User: A lone arginine stands out in an otherwise largely uncharged patch of helix and loop on my target, a DUF3168 domain-containing protein from Paracoccus. What does a nanobody need to bind there?

Target: MIPVDAFQTAVRVVLLADPVISQHVAPAHIRVGTLRPAQMPALIIAPTRSEILGRASGGQIVAELRAMMHVWASADDDSNVAQTLGAAAVMALLDAPRGPGFAVDDWERPALVWTEDPGVGGAAHGAIAMRAVIRWKD

Starting nanobody: QLQLVESGGGLVQAGGSMRLSCAASGFSDDYAFGWHRQAPGKQRELVAKIVLDYAVYDDSVKGRFTISRDNTKNTVYLQMNSLKVEDTAVYYCAAQYLDTESDTTYWGQGTQVTVSS

Here is the predicted structure of the unmutated complex.
């Protein structure tokens, strides 16, 4: 089984530990999810795409993971909060997240793009793409 | 409800080492733990934070201080090496529950660290 949950937990742990993010986002609002959050600001780790790439020595398996993380913040006079969270998240994830149950062979630097909120009266919405090649022993 | 009790502070010469301990009632992996410090006339600042086994440090202490946790003793440690006079402060243990909608932080009473030249 591809350890997607372990990878997502490692991403969440990095975000929870970040002092800038912690100043602005309650821990429960840094989570795995698929929807626009009711409570903001929030960092939402979207469902991760995974693809097995092959086998490695020692009974290990190699997979590619592609994940999006979404930054949500109110689009009032707190636009500094949205930009601050987006920058902090990218900086916190410049190096690959680490955790038990997998190793990271390749990590693309995350990139942040701001997008329009389809909801009226708008939140700031950023999307951060993450790509990893991981290995684990099955 | 969570209670934090610091120990290990005191007087030390510059260049010396000291280890702070923080005993926590109700210790679990569901908490982030940290050490903060406050020097006279300054705001309290984060020194180190640990979530599970992942640790972050203020730039001023990287390479000199190490935060760790021992789940069997319900204790968080701050190992402080190569101490400088600038490290003189009251050090506070802090904890935050990771599955809360609030950002409530629990604080210890603090322990004085004094670094003399």
């Amino acid at each position: 089984m591809i350890p997607v949950d372990a990878f997502q937990t490692a991403v969440r742990v990095v975000l929870l530990a970040d002092p800038v993010i912690s100043q602005h986002v309650a821990p429960a609002h840094i989570r795995v999810g698929t929807l626009r959050p009711a409570q903001m600001p929030a960092l939402i780790i979207a469902p991760t795409r995974s693809e097995i790439l092959g086998r490695a020595s020692g009974g290990q398996i190699v997979a590619e993971l592609r994940a999006m993380m979404h930054v949500w913040a109110s689009a009032d006079d707190d636009s500094n909060v949205a930009q601050t969270l987006g920058a902090a998240a990218v900086m916190a994830l410049l190096d690959a997240p680490r955790g038990p149950g997998f190793a990271v062979d390749d990590w693309e630097r995350p990139a942040l793009v701001w997008t329009e909120d389809p909801g009226v009266g708008g939140a700031a919405h950023g999307a951060i793409a993450m790509r990893a090649v991981i290995r684990w022993k099955d | 409800q969570l209670q934090l009790v610091e120990s290990g502070g005191g007087l030390v010469q510059a260049g010396g080492s000291m280890r702070l301990s923080c005993a926590a009632s109700g210790f679990s992996d569901d908490y982030a733990f940290g050490w903060h410090r406050q020097a006279p006339g300054k705001q309290r600042e984060l020194v180190a934070k640990i979530v599970l086994d992942y640790a972050v440090y203020d730039d001023s202490v990287k390479g000199r201080f190490t935060i760790s946790r021992d789940n069997t003793k319900n204790t968080v440690y701050l190992q402080m090496n190569s101490l400088k006079v600038e490290d003189t402060a009251v050090y506070y243990c802090a904890a935050q529950y990771l599955d809360t909608e609030s950002d409530t932080t629990y604080w210890g009473q603090g322990t004085q660290v004094t670094v003399s030249s």

Advisor: We can compare variants, judging each trial against the parent sequence, meaning the best design so far. All structures and outcomes here come from computation, not measurement. Numbering runs sequentially along each chain rather than following an antibody scheme.

User: If we mutate the binder's tyrosine 97 to glutamine, do we lose affinity?

Advisor: Yes, predicted affinity falls. Both side chains at this CDR3 position only graze target Pro27, so the contacts don't explain the loss.

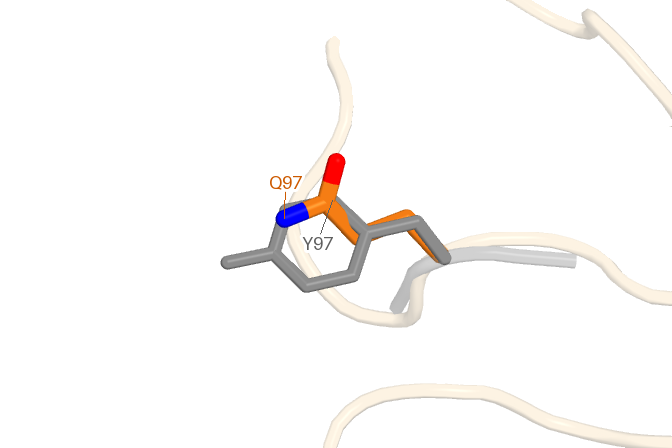
Tyrosine 97 to glutamine, with the old side chain gray and the new one orange; target residues, blue in other close-ups, are too distant to appear. Dashes in these pictures mark polar contacts in a single prediction; some don't hold up in repeat predictions, and the text doesn't count them.

User: Does changing leucine 52 to tryptophan hurt binding?

Advisor: Yes, predicted binding suffers badly. Leu52 in CDR2 rests against target Val13, whereas the variant has no reliable placement. The large indole may not fit against the helix.

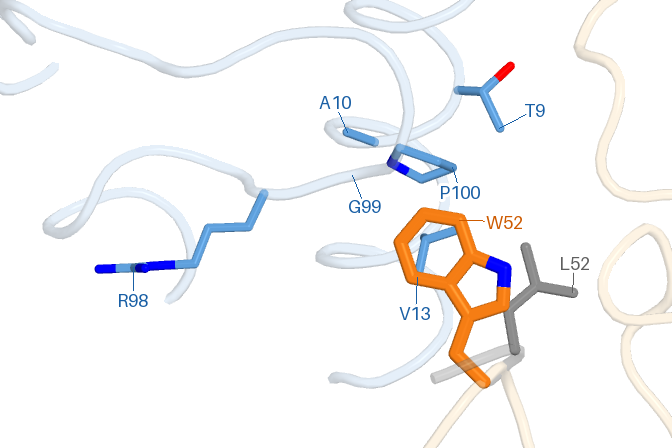
Leucine 52 to tryptophan, with target residues including Thr9, Ala10 and Val13.

User: Is glutamate 101 to valine tolerated without loss of affinity?

Advisor: No, predicted affinity drops steeply. Glu101 in CDR3 touches target Ala28 and hydrogen-bonds to His29. Valine's side chain cannot make that bond, which may be why the variant's binding mode is uncertain.

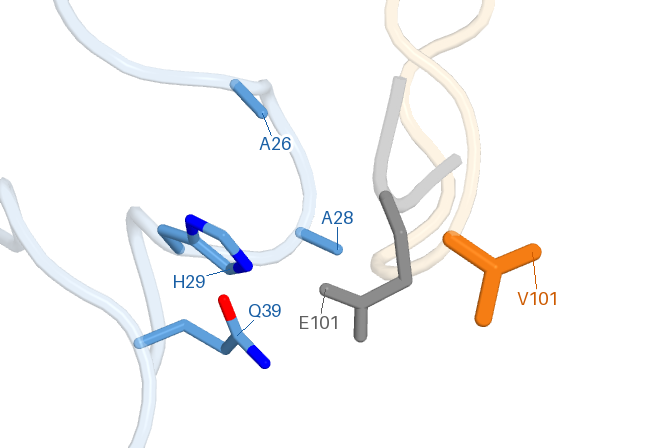
Glutamate 101 to valine, overlaid on the parent's pose, with target Ala26, Ala28, His29 and Gln39.

User: Imagine the parent sequence with only leucine 52 changed to valine. How would affinity compare?

Advisor: It is predicted to be far lower, with no dependable pose. Valine may be too short to reach target Val13 as leucine does. Since tryptophan also fares badly, size and shape seem to matter beyond hydrophobicity.

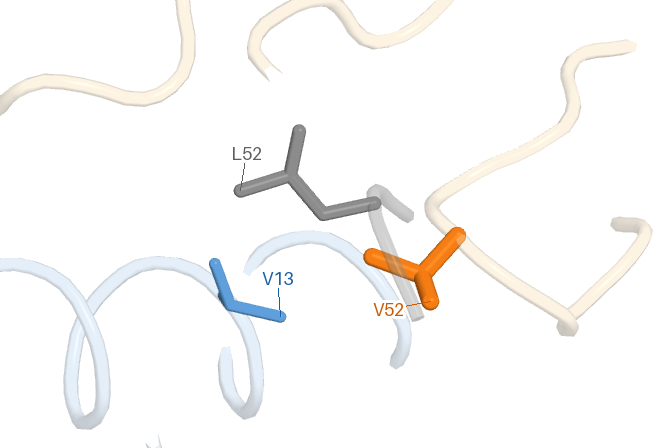
Leucine 52 to valine, beside target Val13.

User: If we mutate valine 51 to tyrosine, do we lose affinity?

Advisor: Yes, computed affinity falls. Val51 in CDR2 nestles against target Val13, Leu16 and Ala17. Tyrosine keeps Leu16 and Ala17 but loses Val13, and the binder sits differently, perhaps to accommodate the ring.

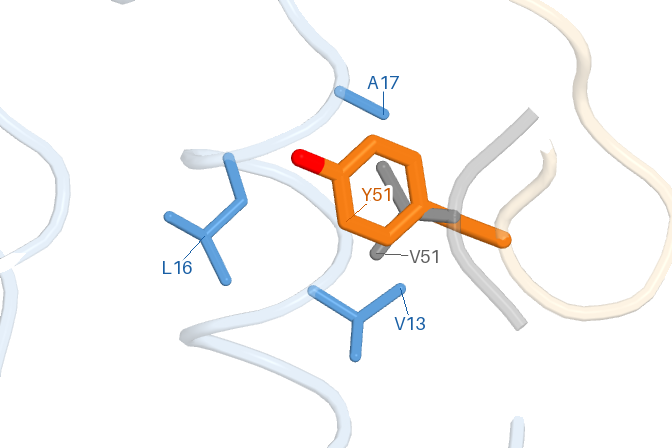
Valine 51 to tyrosine, with target Val13, Leu16 and Ala17.

User: Does leucine 98 to glutamate hurt binding?

Advisor: Yes, severely, according to the prediction. Leu98 in CDR3 lies against target Leu16, while its backbone hydrogen-bonds to Arg12. The variant cannot be placed with confidence, plausibly because burying a charge against leucine is costly.

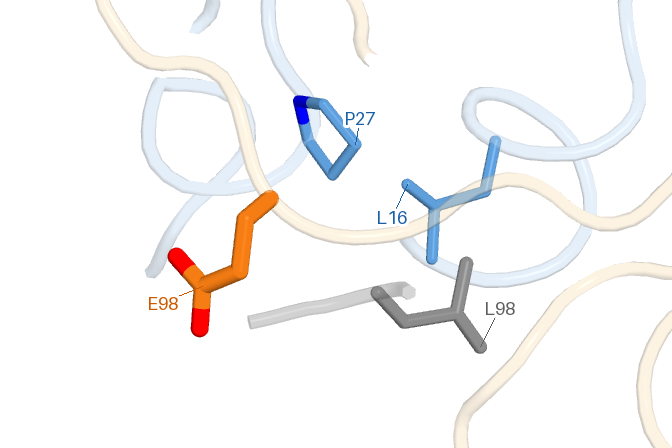
Leucine 98 to glutamate, overlaid on the parent's pose, with target Leu16 and Pro27.

User: Is tyrosine 54 to glycine tolerated?

Advisor: No, the expected loss of affinity is large. Tyr54 in CDR2 covers target Val13, Val14 and Ala17. Glycine removes that cover and adds backbone flexibility, and either could account for the lack of a clear pose.

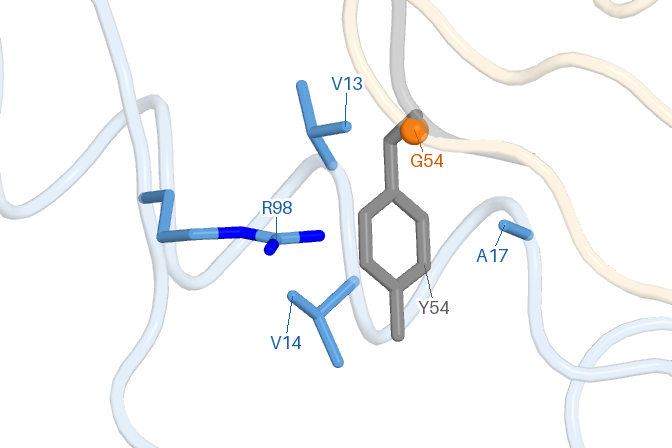
Tyrosine 54 to glycine, overlaid on the parent's pose, with target Val13, Val14, Ala17 and Arg98.

User: Suppose the only mutation is valine 51 to isoleucine. How does affinity compare?

Advisor: Modelled affinity is much lower. Valine's fit against target Val13, Leu16 and Ala17 gives way to an uncertain arrangement. Together with tyrosine, this suggests a tight space, though the contacts don't explain why the smaller enlargement costs more.

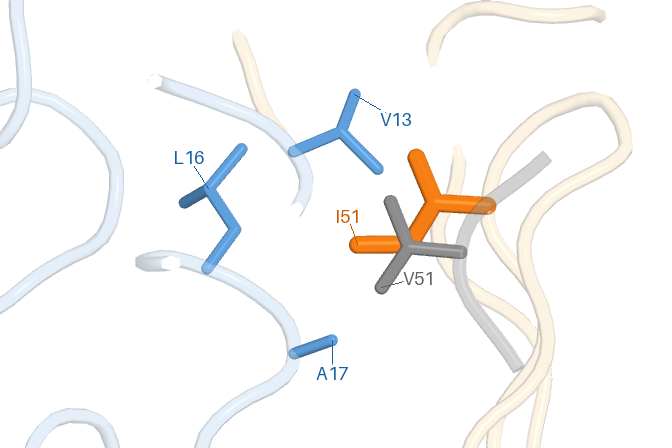
Valine 51 to isoleucine, with target Val13, Leu16 and Ala17.

User: If we change aspartate 99 to serine, do we lose affinity?

Advisor: Yes, predicted affinity falls sharply. Asp99 in CDR3 forms a salt bridge with the site's arginine, Arg12. Neutral serine cannot replace that charge pairing, a likely reason no convincing complex emerges.

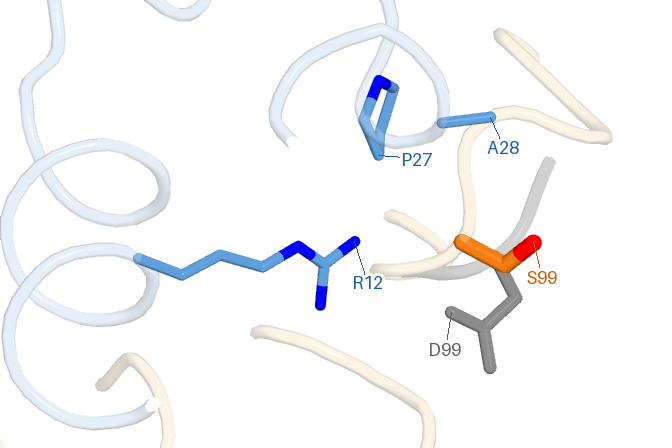
Aspartate 99 to serine, overlaid on the parent's pose, with target Arg12, Pro27 and Ala28.

User: Does tyrosine 54 to phenylalanine hurt binding?

Advisor: Yes, modelled binding is far weaker, and the pose is in doubt. Phenylalanine retains a ring that could cover target Val13, Val14 and Ala17, so the hydroxyl appears to matter. The contacts show no hydrogen bond that would explain why.

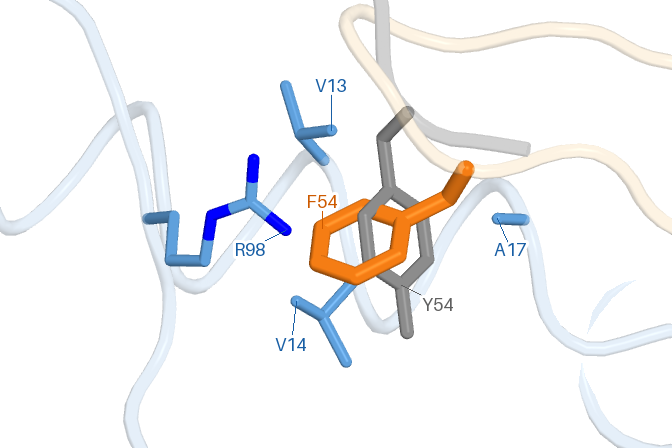
Tyrosine 54 to phenylalanine, with target Val13, Val14, Ala17 and Arg98.

User: Is leucine 98 to aspartate tolerated?

Advisor: No, much of the predicted affinity is lost, along with any trustworthy placement. Like glutamate, aspartate offers a carboxylate where leucine meets target Leu16, probably a poor match for that nonpolar surface.

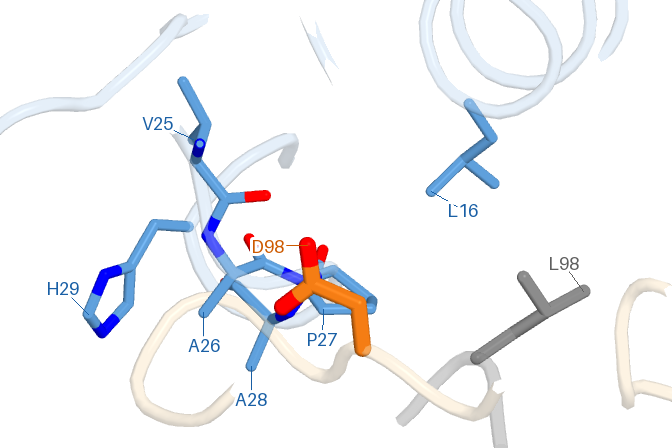
Leucine 98 to aspartate, overlaid on the parent's pose, with target Leu16 and Val25 through His29.

User: Imagine changing only glutamine 96 to phenylalanine. How would affinity compare?

Advisor: It is expected to be lower. Gln96 in CDR3 leans on target Pro27; phenylalanine also reaches Leu16, and the binder shifts. Binder Val56 now meets target Pro19, binder Asp103 meets Ala28, and the backbone of binder Tyr97 hydrogen-bonds to Arg12. However, binder Leu46, Lys49 and Val51 lose their packing against Pro19, Ala17 and Val13, respectively. The new contacts apparently don't repay that disruption.

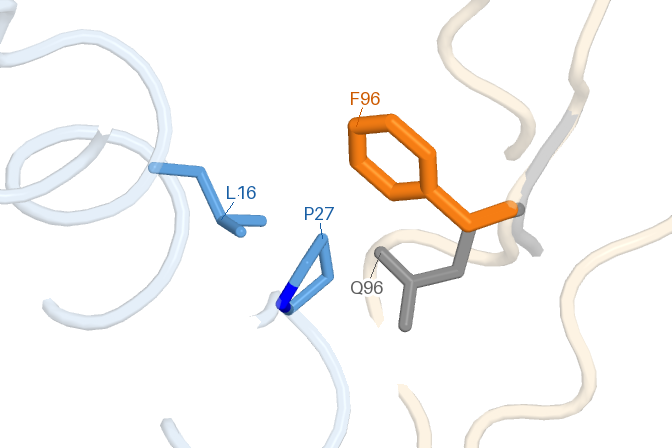
Glutamine 96 to phenylalanine, with the parent overlaid on the new pose, beside target Leu16 and Pro27.

User: If we mutate leucine 98 to phenylalanine, do we lose affinity?

Advisor: Yes, the computed loss is large. No well-defined interface replaces the one in which leucine meets target Leu16. With both acids also faring badly, this position seems to need leucine's shape as well as its nonpolar character.

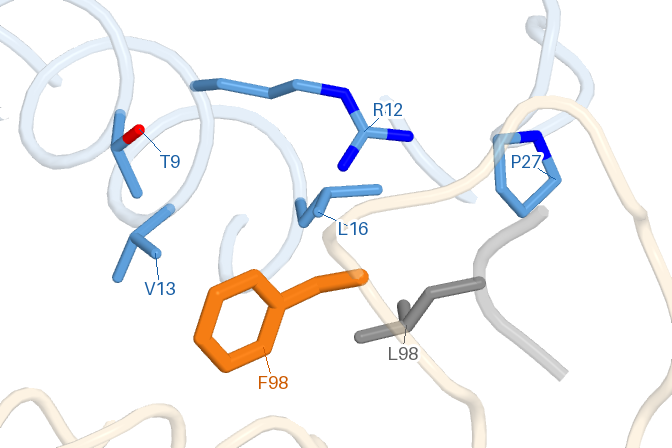
Leucine 98 to phenylalanine, with target residues including Arg12, Val13, Leu16 and Pro27.

User: Does aspartate 103 to arginine hurt binding?

Advisor: No, it improves predicted binding. Asp103 in CDR3 has no consistent contact with the target. Arginine hydrogen-bonds to the backbone of target Gln23 and lies along Gln23, His24, Val25 and Ala26, where helix gives way to loop. Its length and hydrogen-bond donors probably let it engage a surface that aspartate cannot. This variant replaces the starting design as the parent sequence.

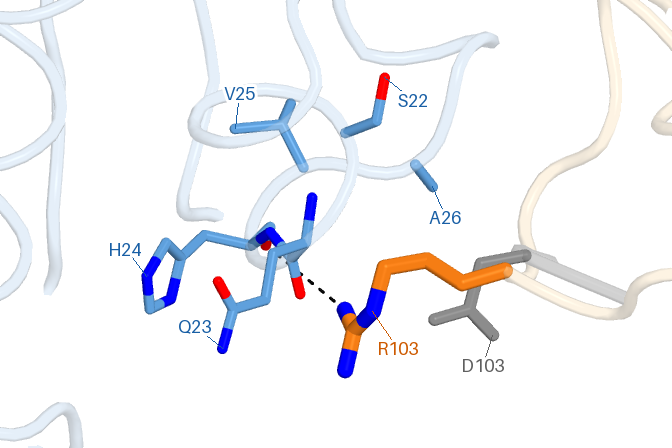
Aspartate 103 to arginine, with target Ser22 through Ala26.

User: Is threonine 100 to serine tolerated without loss of affinity?

Advisor: Yes, and predicted affinity even improves. Either residue at this CDR3 position sits against target Pro27 and makes a backbone-to-backbone hydrogen bond with Ala28, so the contacts don't explain the gain. Dropping the methyl group might let the loop settle more easily. Ser100 joins Arg103 in the parent sequence.

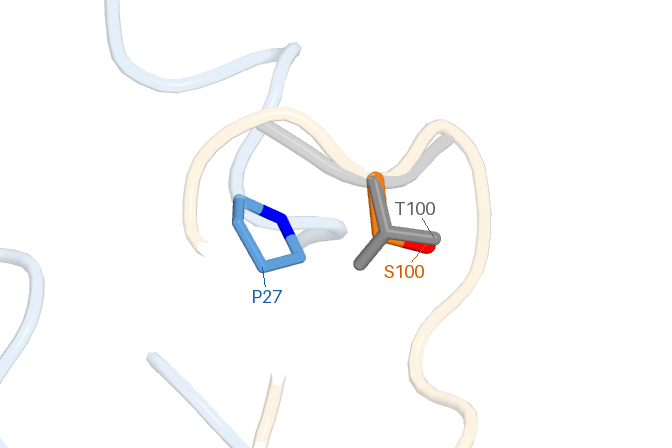
Threonine 100 to serine, beside target Pro27.

User: Imagine that parent sequence with aspartate 99 changed to tyrosine. How would affinity compare?

Advisor: It is predicted to be far lower, and the binder's position is unresolved. Tyrosine, like serine, cannot form aspartate's salt bridge with target Arg12. Losses with both a small and a large neutral residue point toward a need for the charge.

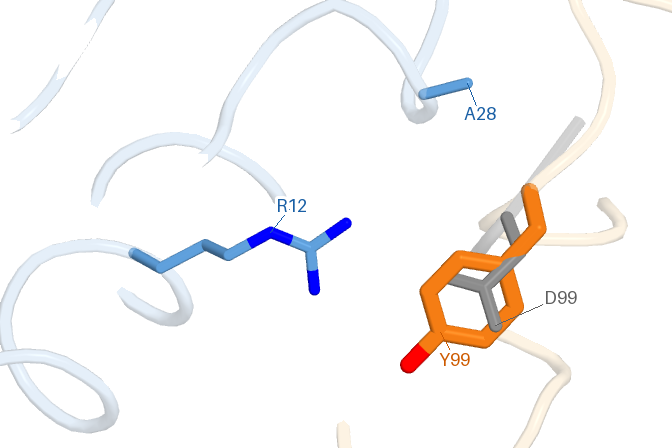
Aspartate 99 to tyrosine, with target Arg12 and Ala28.

User: Which design ranks highest, and what does this target want from a binder?

Advisor: The best combines aspartate 103 to arginine with threonine 100 to serine. It ranks far above the start, and its interface is predicted with confidence.

Final nanobody: QLQLVESGGGLVQAGGSMRLSCAASGFSDDYAFGWHRQAPGKQRELVAKIVLDYAVYDDSVKGRFTISRDNTKNTVYLQMNSLKVEDTAVYYCAAQYLDSESRTTYWGQGTQVTVSS

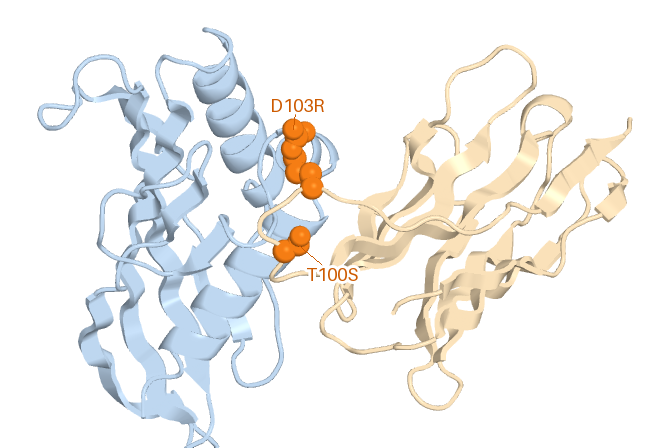
The whole final complex, with the target pale blue, the binder pale orange, and the mutated side chains Ser100 and Arg103 as orange spheres.

Against the target's helical Val13, Val14, Leu16 and Ala17, the predictions favor closely fitted packing from binder Val51, Leu52, Tyr54 and Leu98. Binder Leu46 and Val56 add packing, and Lys49 hydrogen-bonds to target Ser22 and the Leu16 backbone, though no trial varies these positions.

In CDR3, they favor an acidic Asp99 for target Arg12, a hydrogen-bonding Glu101 for His29, a small Ser100 beside Pro27, and a long Arg103 reaching the Gln23 backbone, with Gln96 and Tyr97 retained.

They disfavor removing the acids at binder positions 99 and 101, putting an acid at 98, or introducing aromatic rings at 51, 52, 96 or 98. Even conservative mutations at 51, 52 and 54 carry large predicted costs, so the side chains facing the helix are best kept as they are.